Redesigning a minibinder for a bacterial RimM protein

The target is a bacterial RimM N-terminal domain-containing protein: MSLISIGIVQKPHGVRGELKIFPKTDFIKERFKKGQVVQFQLNGKTTELVIETTRMHKGSVLIKFEGLNSLNDVEFFHKGELFVPRDEMHELPRR

The starting minibinder is: MSEEEIEEELDRLEDAFDEEFERRIGIGFDDLNEEQWREYYKEYGEFFKKAKEKLERKARRKR

Modelled complex:
Amino acid sequence: MSLISIGIVQKPHGVRGELKIFPKTDFIKERFKKGQVVQFQLNGKTTELVIETTRMHKGSVLIKFEGLNSLNDVEFFHKGELFVPRDEMHELPRR
Amino acid sequence: MSEEEIEEELDRLEDAFDEEFERRIGIGFDDLNEEQWREYYKEYGEFFKKAKEKLERKARRKR
């Protein structure tokens, strides 16, 4: 099973565990929905995270993960990459 | 100020803080090295601590 990148963590936003995400997919609503399980890769480590909330702020995607509720929980997540399993419904032919 | 208004103001203050940090350092967040990220997190933590306390104190005084 291969993974595809859906976004890169840019920095924390606020103090309640939100992260500003640079999306790497056109399927933002589908890939960043509540309950989506993602593989988070940072510094050679992979962690499974579940999206709790998603909102838009000034054109950016803000995501909060379940169980990560403070700035301290997510402080050094920058440059971490979010992956989901590749699936055929989201792999359109290139043009 | 309500709790929602405080959060909205913190969002605005954070945007301004980030823009000023990027302007001062001369590069975007994507280009920061590890030392520059540590500088950011230190300044960011201090900024938010002070901003939150100031807004919460202001909200309490208006009661």
């Amino acid at each position: 099973m291969s993974l595809i990148s859906i976004g890169i963590v840019q920095k924390p936003h606020g103090v309640r565990g939100e992260l500003k995400i640079f999306p790497k997919t056109d399927f933002i609503k589908e890939r960043f929905k509540k309950g989506q399980v993602v593989q988070f890769q940072l510094n050679g480590k992979t962690t499974e995270l579940v999206i709790e909330t998603t909102r838009m702020h000034k054109g950016s995607v803000l995501i909060k993960f379940e169980g990560l509720n403070s700035l301290n929980d997510v402080e050094f997540f920058h440059k971490g990459e979010l992956f989901v399993p590749r699936d055929e419904m989201h792999e359109l032919p290139r043009r | 100020m309500s709790e929602e208004e405080i959060e909205e103001e913190l969002d605005r203050l954070e945007d301004a803080f980030d823009e000023e940090f990027e302007r001062r350092i001369g590069i975007g967040f994507d280009d920061l090295n590890e030392e520059q990220w540590r500088e950011y997190y230190k300044e960011y933590g201090e900024f938010f601590k002070k901003a939150k306390e100031k807004l919460e104190r202001k909200a309490r005084r208006k009661r």

Every structure and binding change described here is a computational prediction, unconfirmed by measurement.

The first step is E7A/D11L/Y44D. Binder E7 forms a salt bridge with target R16, D11 engages target H13, R55 and H57, and Y44 meets target L71 and the G14 backbone. What is the expected effect on binding? It is expected to fall sharply, so the starting design remains the baseline. The variant cannot be placed reliably, perhaps because both helices lose anchors at once.

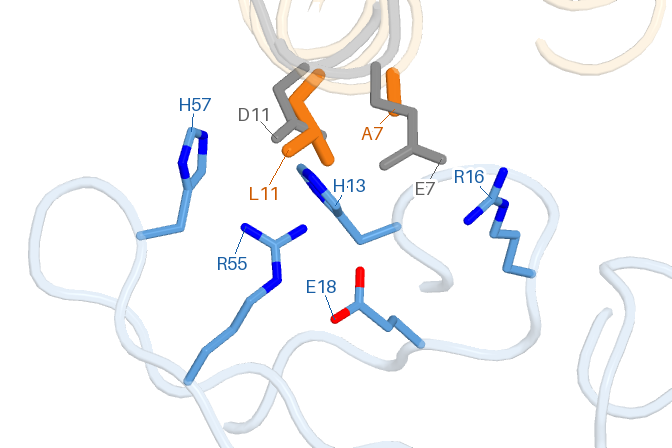
D11L and E7A are overlaid on the baseline pose near target H13, R16 and R55, with old side chains gray, new ones orange and target residues blue. In every panel, a dashed line is a polar contact in that particular model; the discussion ignores those that don't recur across predictions.

E3V/E14R changes binder E3, which has no lasting contact, and E14, which pairs with target K11 and meets H13 and G14. Does the binder hold on any differently? Yes, it is predicted to lose some hold. No clear binding position emerges, and repulsion between arginine and target K11 is a plausible cause.

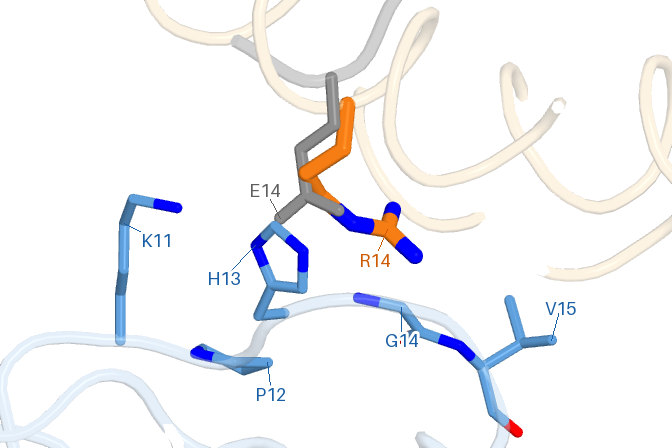
E14R is shown beside target K11, H13 and G14.

E7K/Y41L replaces the acid paired with target R16 and a tyrosine lying against target P12, E75, F76 and H78. Is this a downgrade? No, it is modelled as a lateral move, and the baseline stays. Binder K7 sits near the positive target R55, while L41 retains target E75. Binder W37 picks up target P12, which may compensate.

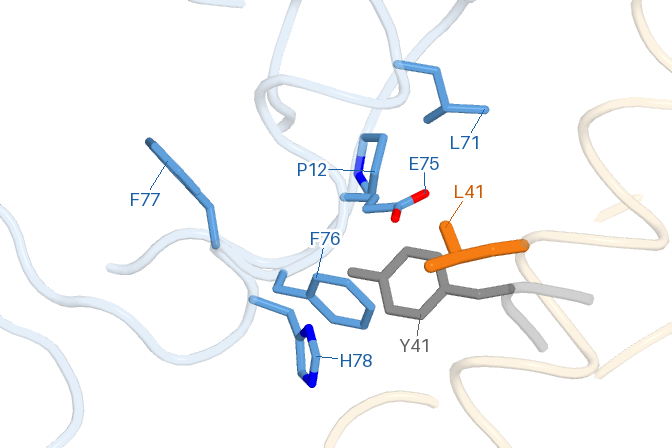
Y41L is shown among target P12, E75, F76 and H78.

In D18G/F29M/F48R, the original D18 and F29 contact target K11, while F48 rests on target G14 and V15. Is predicted binding worse or better? Worse, with no dependable placement. Losing the salt bridge from binder D18 may contribute, but the substitutions cannot be separated.

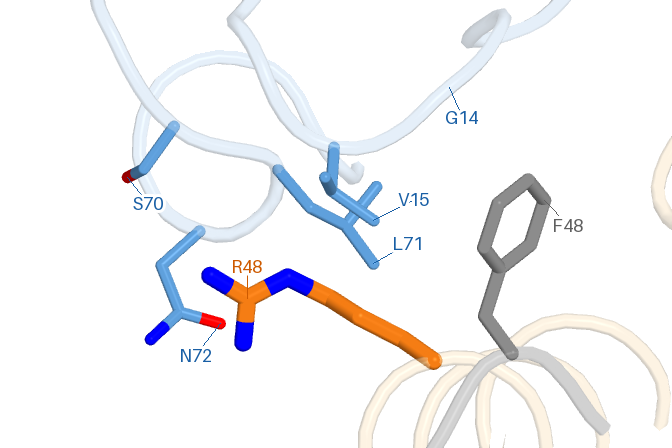
F48R is shown near target G14, V15 and L71.

E14R/D15V/D18F replaces binder E14 and D18, both paired with target K11, and D15, which engages target H57 and K58. What should happen to binding? It is expected to weaken greatly. The bound arrangement is uncertain, but stripping acids from a helix that faces lysines probably spoils the charge match.

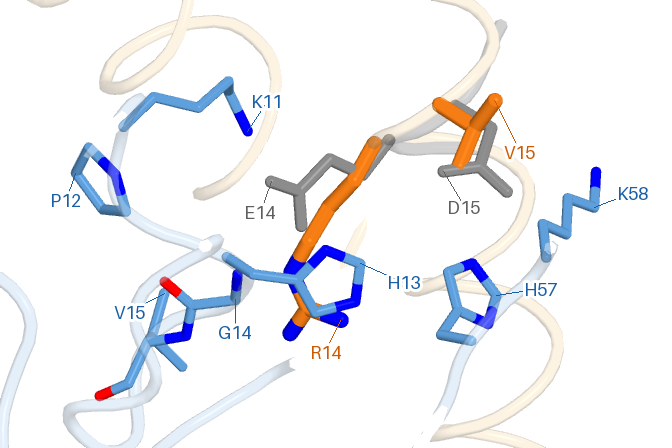
E14R and D15V are overlaid on the baseline pose near target K11, H57 and K58.

E14D/F29L/Y41L alters binder E14 and F29, both touching target K11, and Y41, which hydrogen-bonds to target H78. Does the hold change? Yes, it is predicted to improve, and this becomes the baseline. Binder D14 keeps the salt bridge to target K11, L29 only grazes that lysine, and L41 rests on target P12 and E75. Binder W37 gains target P12 and a hydrogen bond to the E75 backbone. Smaller side chains may let the surfaces settle together, though no single substitution can take the credit.

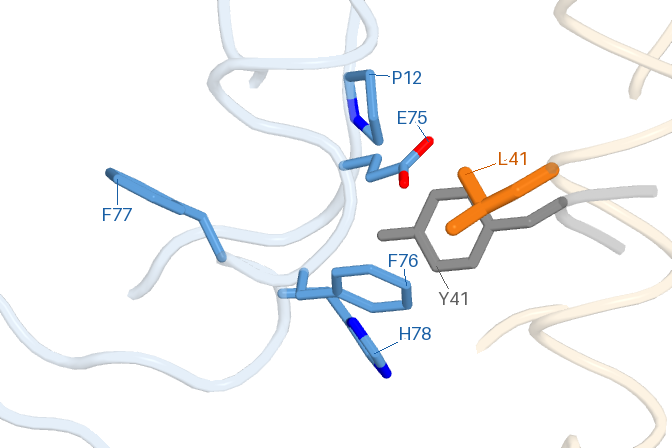
Y41L is shown with target P12, E75 and H78.

In E7Q/Y40L/L41I, binder E7 starts out paired with target R55, Y40 brushes target K11, and L41 contacts target P12 and E75. Is this a downgrade from the baseline? Yes, a predicted downgrade. Binder I41 keeps the same partners, but Q7 makes only faint contacts and L40 has no stable ones. The missing charge or ring may explain the decline.

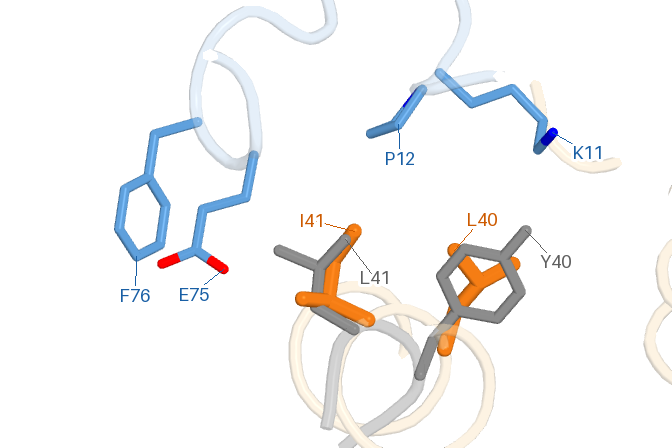
L41I and Y40L are shown near target K11, P12 and E75.

D14K/D18L/L32I changes the acids paired with target K11 and a loop leucine that skims target K79. Is computed binding worse or better? Far worse. The complex has no well-defined arrangement, plausibly because target K11 now meets a positive charge and a hydrocarbon in place of its acidic partners.

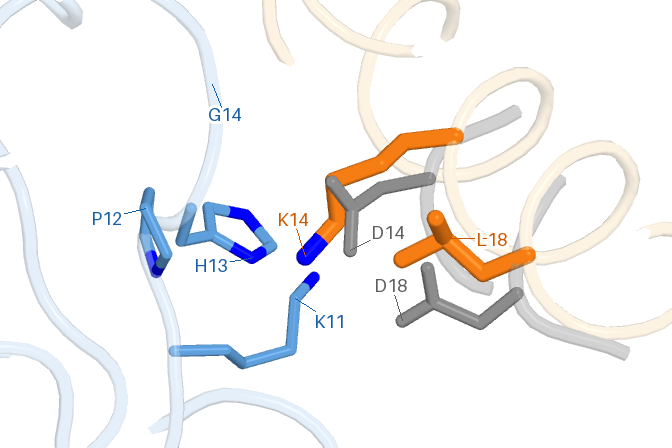
D14K and D18L are overlaid on the baseline pose beside target K11 and H13.

W37Y/F48P replaces a tryptophan contacting target K11, P12, E75 and H78, and a phenylalanine just reaching target V15. What effect is expected on binding? Essentially none, and the baseline stays. Binder Y37 keeps target E75 and H78, while P48 settles against target G14 and V15. Proline usually disturbs helices, but the added packing may offset any cost.

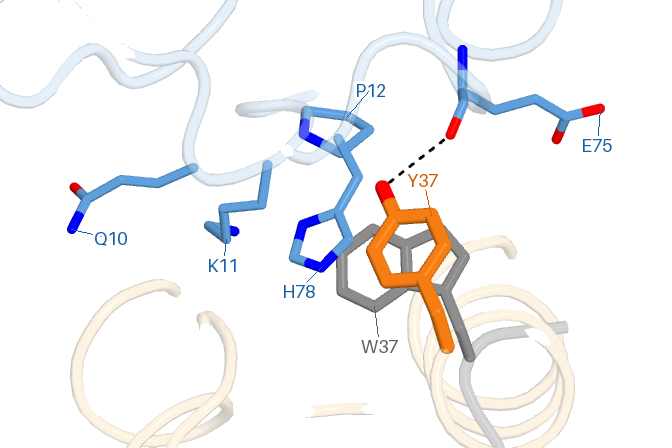
W37Y is shown among target K11, P12, E75 and H78.

L32A/F48M changes residues in light contact with target K79 and V15, respectively. Does the binder hold on differently? Yes, its predicted hold is much stronger, making this the new baseline. Binder A32 has no persistent partner, and M48 only brushes target G14 and V15. Elsewhere, binder D14 gains a hydrogen bond to the target G14 backbone and D15 packs against target H57, while binder W37 loses hydrogen bonds. These contacts do not explain so large a gain.

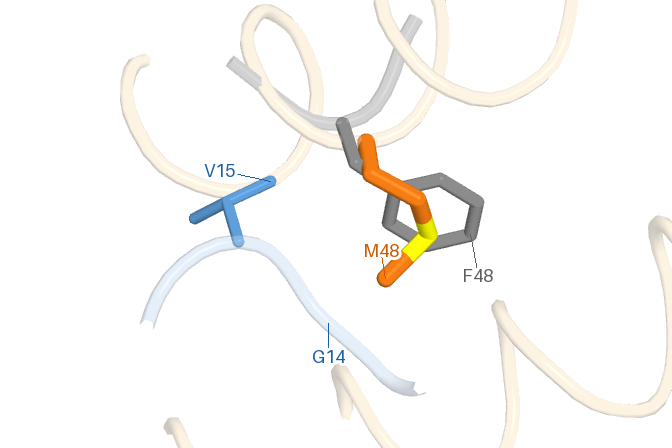
F48M is shown beside target G14 and V15.

Y40R/K49E replaces a tyrosine that now lies against and hydrogen-bonds to target K11, and a lysine grazing target V15. Should it count as a downgrade? Yes, a large one is predicted. Binder E49 rests on target V15, but R40 puts a positive charge next to target K11, making repulsion the likely problem.

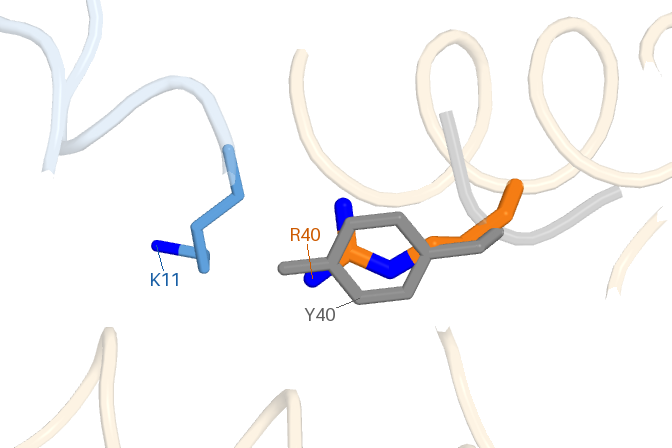
Y40R is shown next to target K11.

In D15Y/K52D, the original D15 engages target H57 and K58, while K52 lies against target V15 and the similarly charged R16. Is predicted binding worse or better? Neither, so the baseline stands. Binder D52 and E56 form salt bridges with target R16, while Y15 only skims target K58. The gain at one site may cancel the loss at the other.

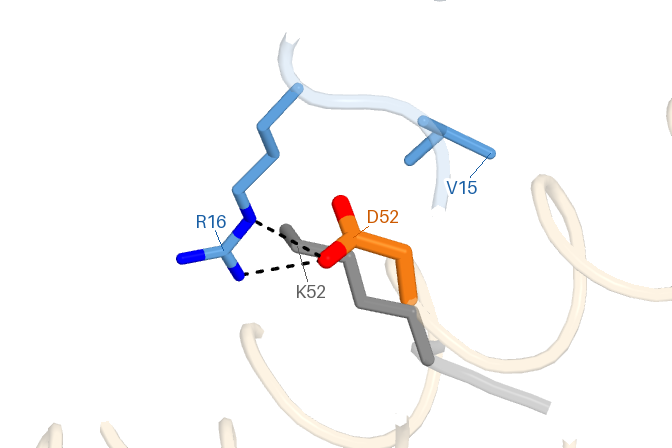
K52D is shown with target V15 and R16.

E7M/Y40A/K52H alters the binder residues facing target R55, K11 and R16, respectively. What is the expected effect on binding? A steep decline. Binder H52 hydrogen-bonds to target R16, but M7 cannot keep the salt bridge to target R55, and A40 loses steady contact. As with E7Q/Y40L/L41I, removing the acid, the ring or both is probably costly.

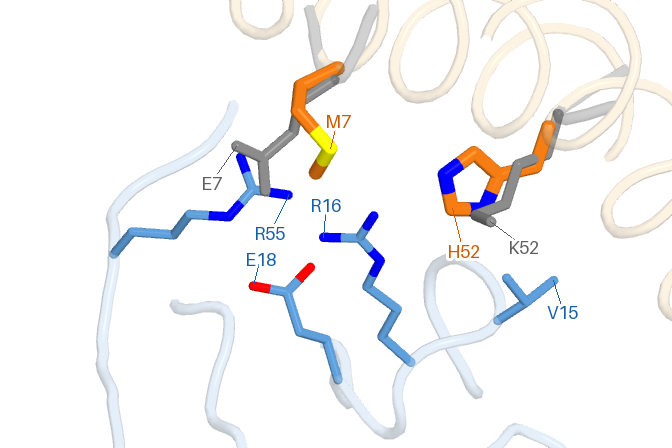
K52H and E7M are shown near target V15, R16 and R55.

D11V/L41R replaces an aspartate bonded to target H13 and R55, and a leucine resting on target P12 and E75. Does the hold change? Yes, it is predicted to loosen greatly. Binder V11 still touches target H13 and H57 but loses the hydrogen bond and salt bridge, and R41 lies against target E75 and F76. Packing alone seems a poor replacement for those polar bonds, though the arginine may share the blame.

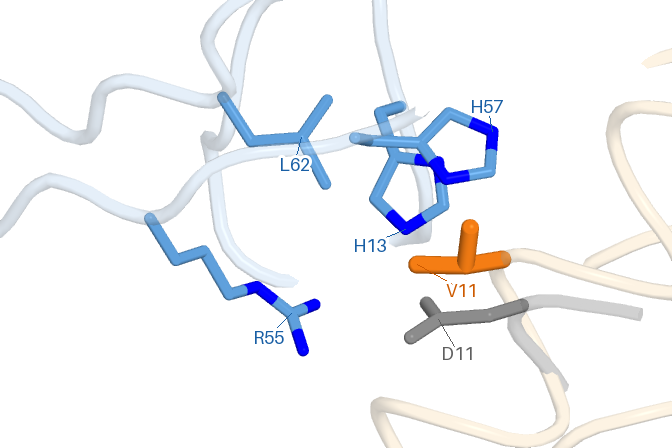
D11V is shown among target H13, R55 and H57.

D18Y/M48Y changes an acid paired with target K11 and a methionine lightly touching target G14 and V15. Is the variant a downgrade? Yes, it is modelled as a severe one. Each tyrosine packs against its predecessor's partners, but target K11 loses that salt bridge and its contact with binder Y40. Disrupting the group around this lysine is the likely cost.

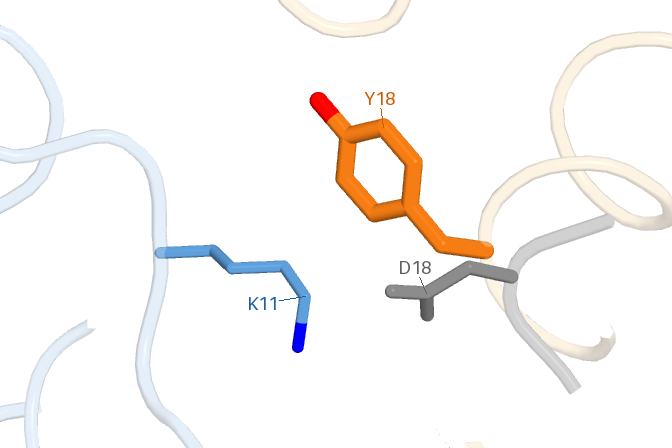
D18Y is shown beside target K11.

Y40W/K52A replaces the tyrosine hydrogen-bonded to target K11 and the lysine beside target V15 and R16. Is predicted binding worse or better? Better, and both substitutions are kept. Binder W40 covers target K11 and P12, A52 just reaches target V15, and binder E3 and E56 gain salt bridges with target R16. A broader ring and relief of charge repulsion may both help.

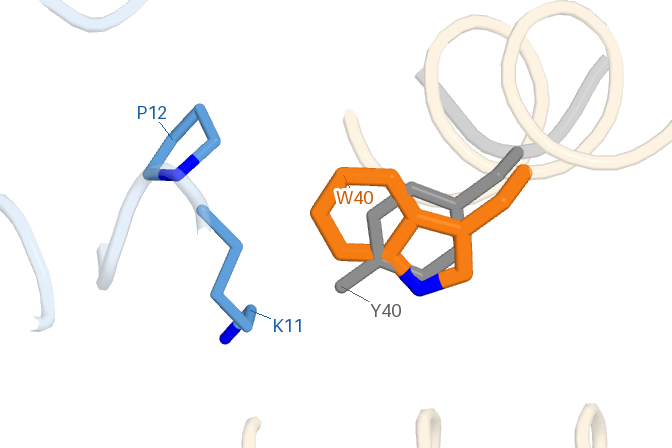
Y40W is shown with target K11 and P12.

The best design overall carries E14D/F29L/L32A/Y40W/Y41L/F48M/K52A. Its interface is modelled with confidence, and it is predicted to bind far better than the start: MSEEEIEEELDRLDDAFDEEFERRIGIGLDDANEEQWREWLKEYGEFMKKAAEKLERKARRKR

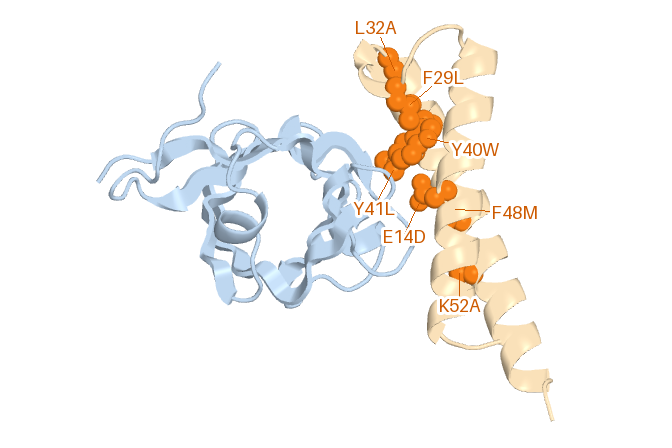
The final complex is shown with the target pale blue, the binder pale orange and side chains that differ from the start as orange spheres.

Against this target, the predictions favor an acidic first helix. Binder D14 and D18 pair with target K11, E7 and D11 with target R55, and D15 with target K58, although losing D15 is tolerated alongside K52D. Target R16 suits nearby acids such as binder E3 and E56, probably without a positive neighbor at binder position 52.

On the binder's second helix, they favor aromatic rings at 37 and 40 around target K11 and P12, accept leucine at 41, and retain Y44 against target G14 and L71. Alanine at binder loop position 32 and methionine at 48 do well together, for unclear reasons. Because the substitutions come in groups, these individual preferences are inferences. The clearest things to avoid are placing positive charge beside target K11 and removing the acids that surround it.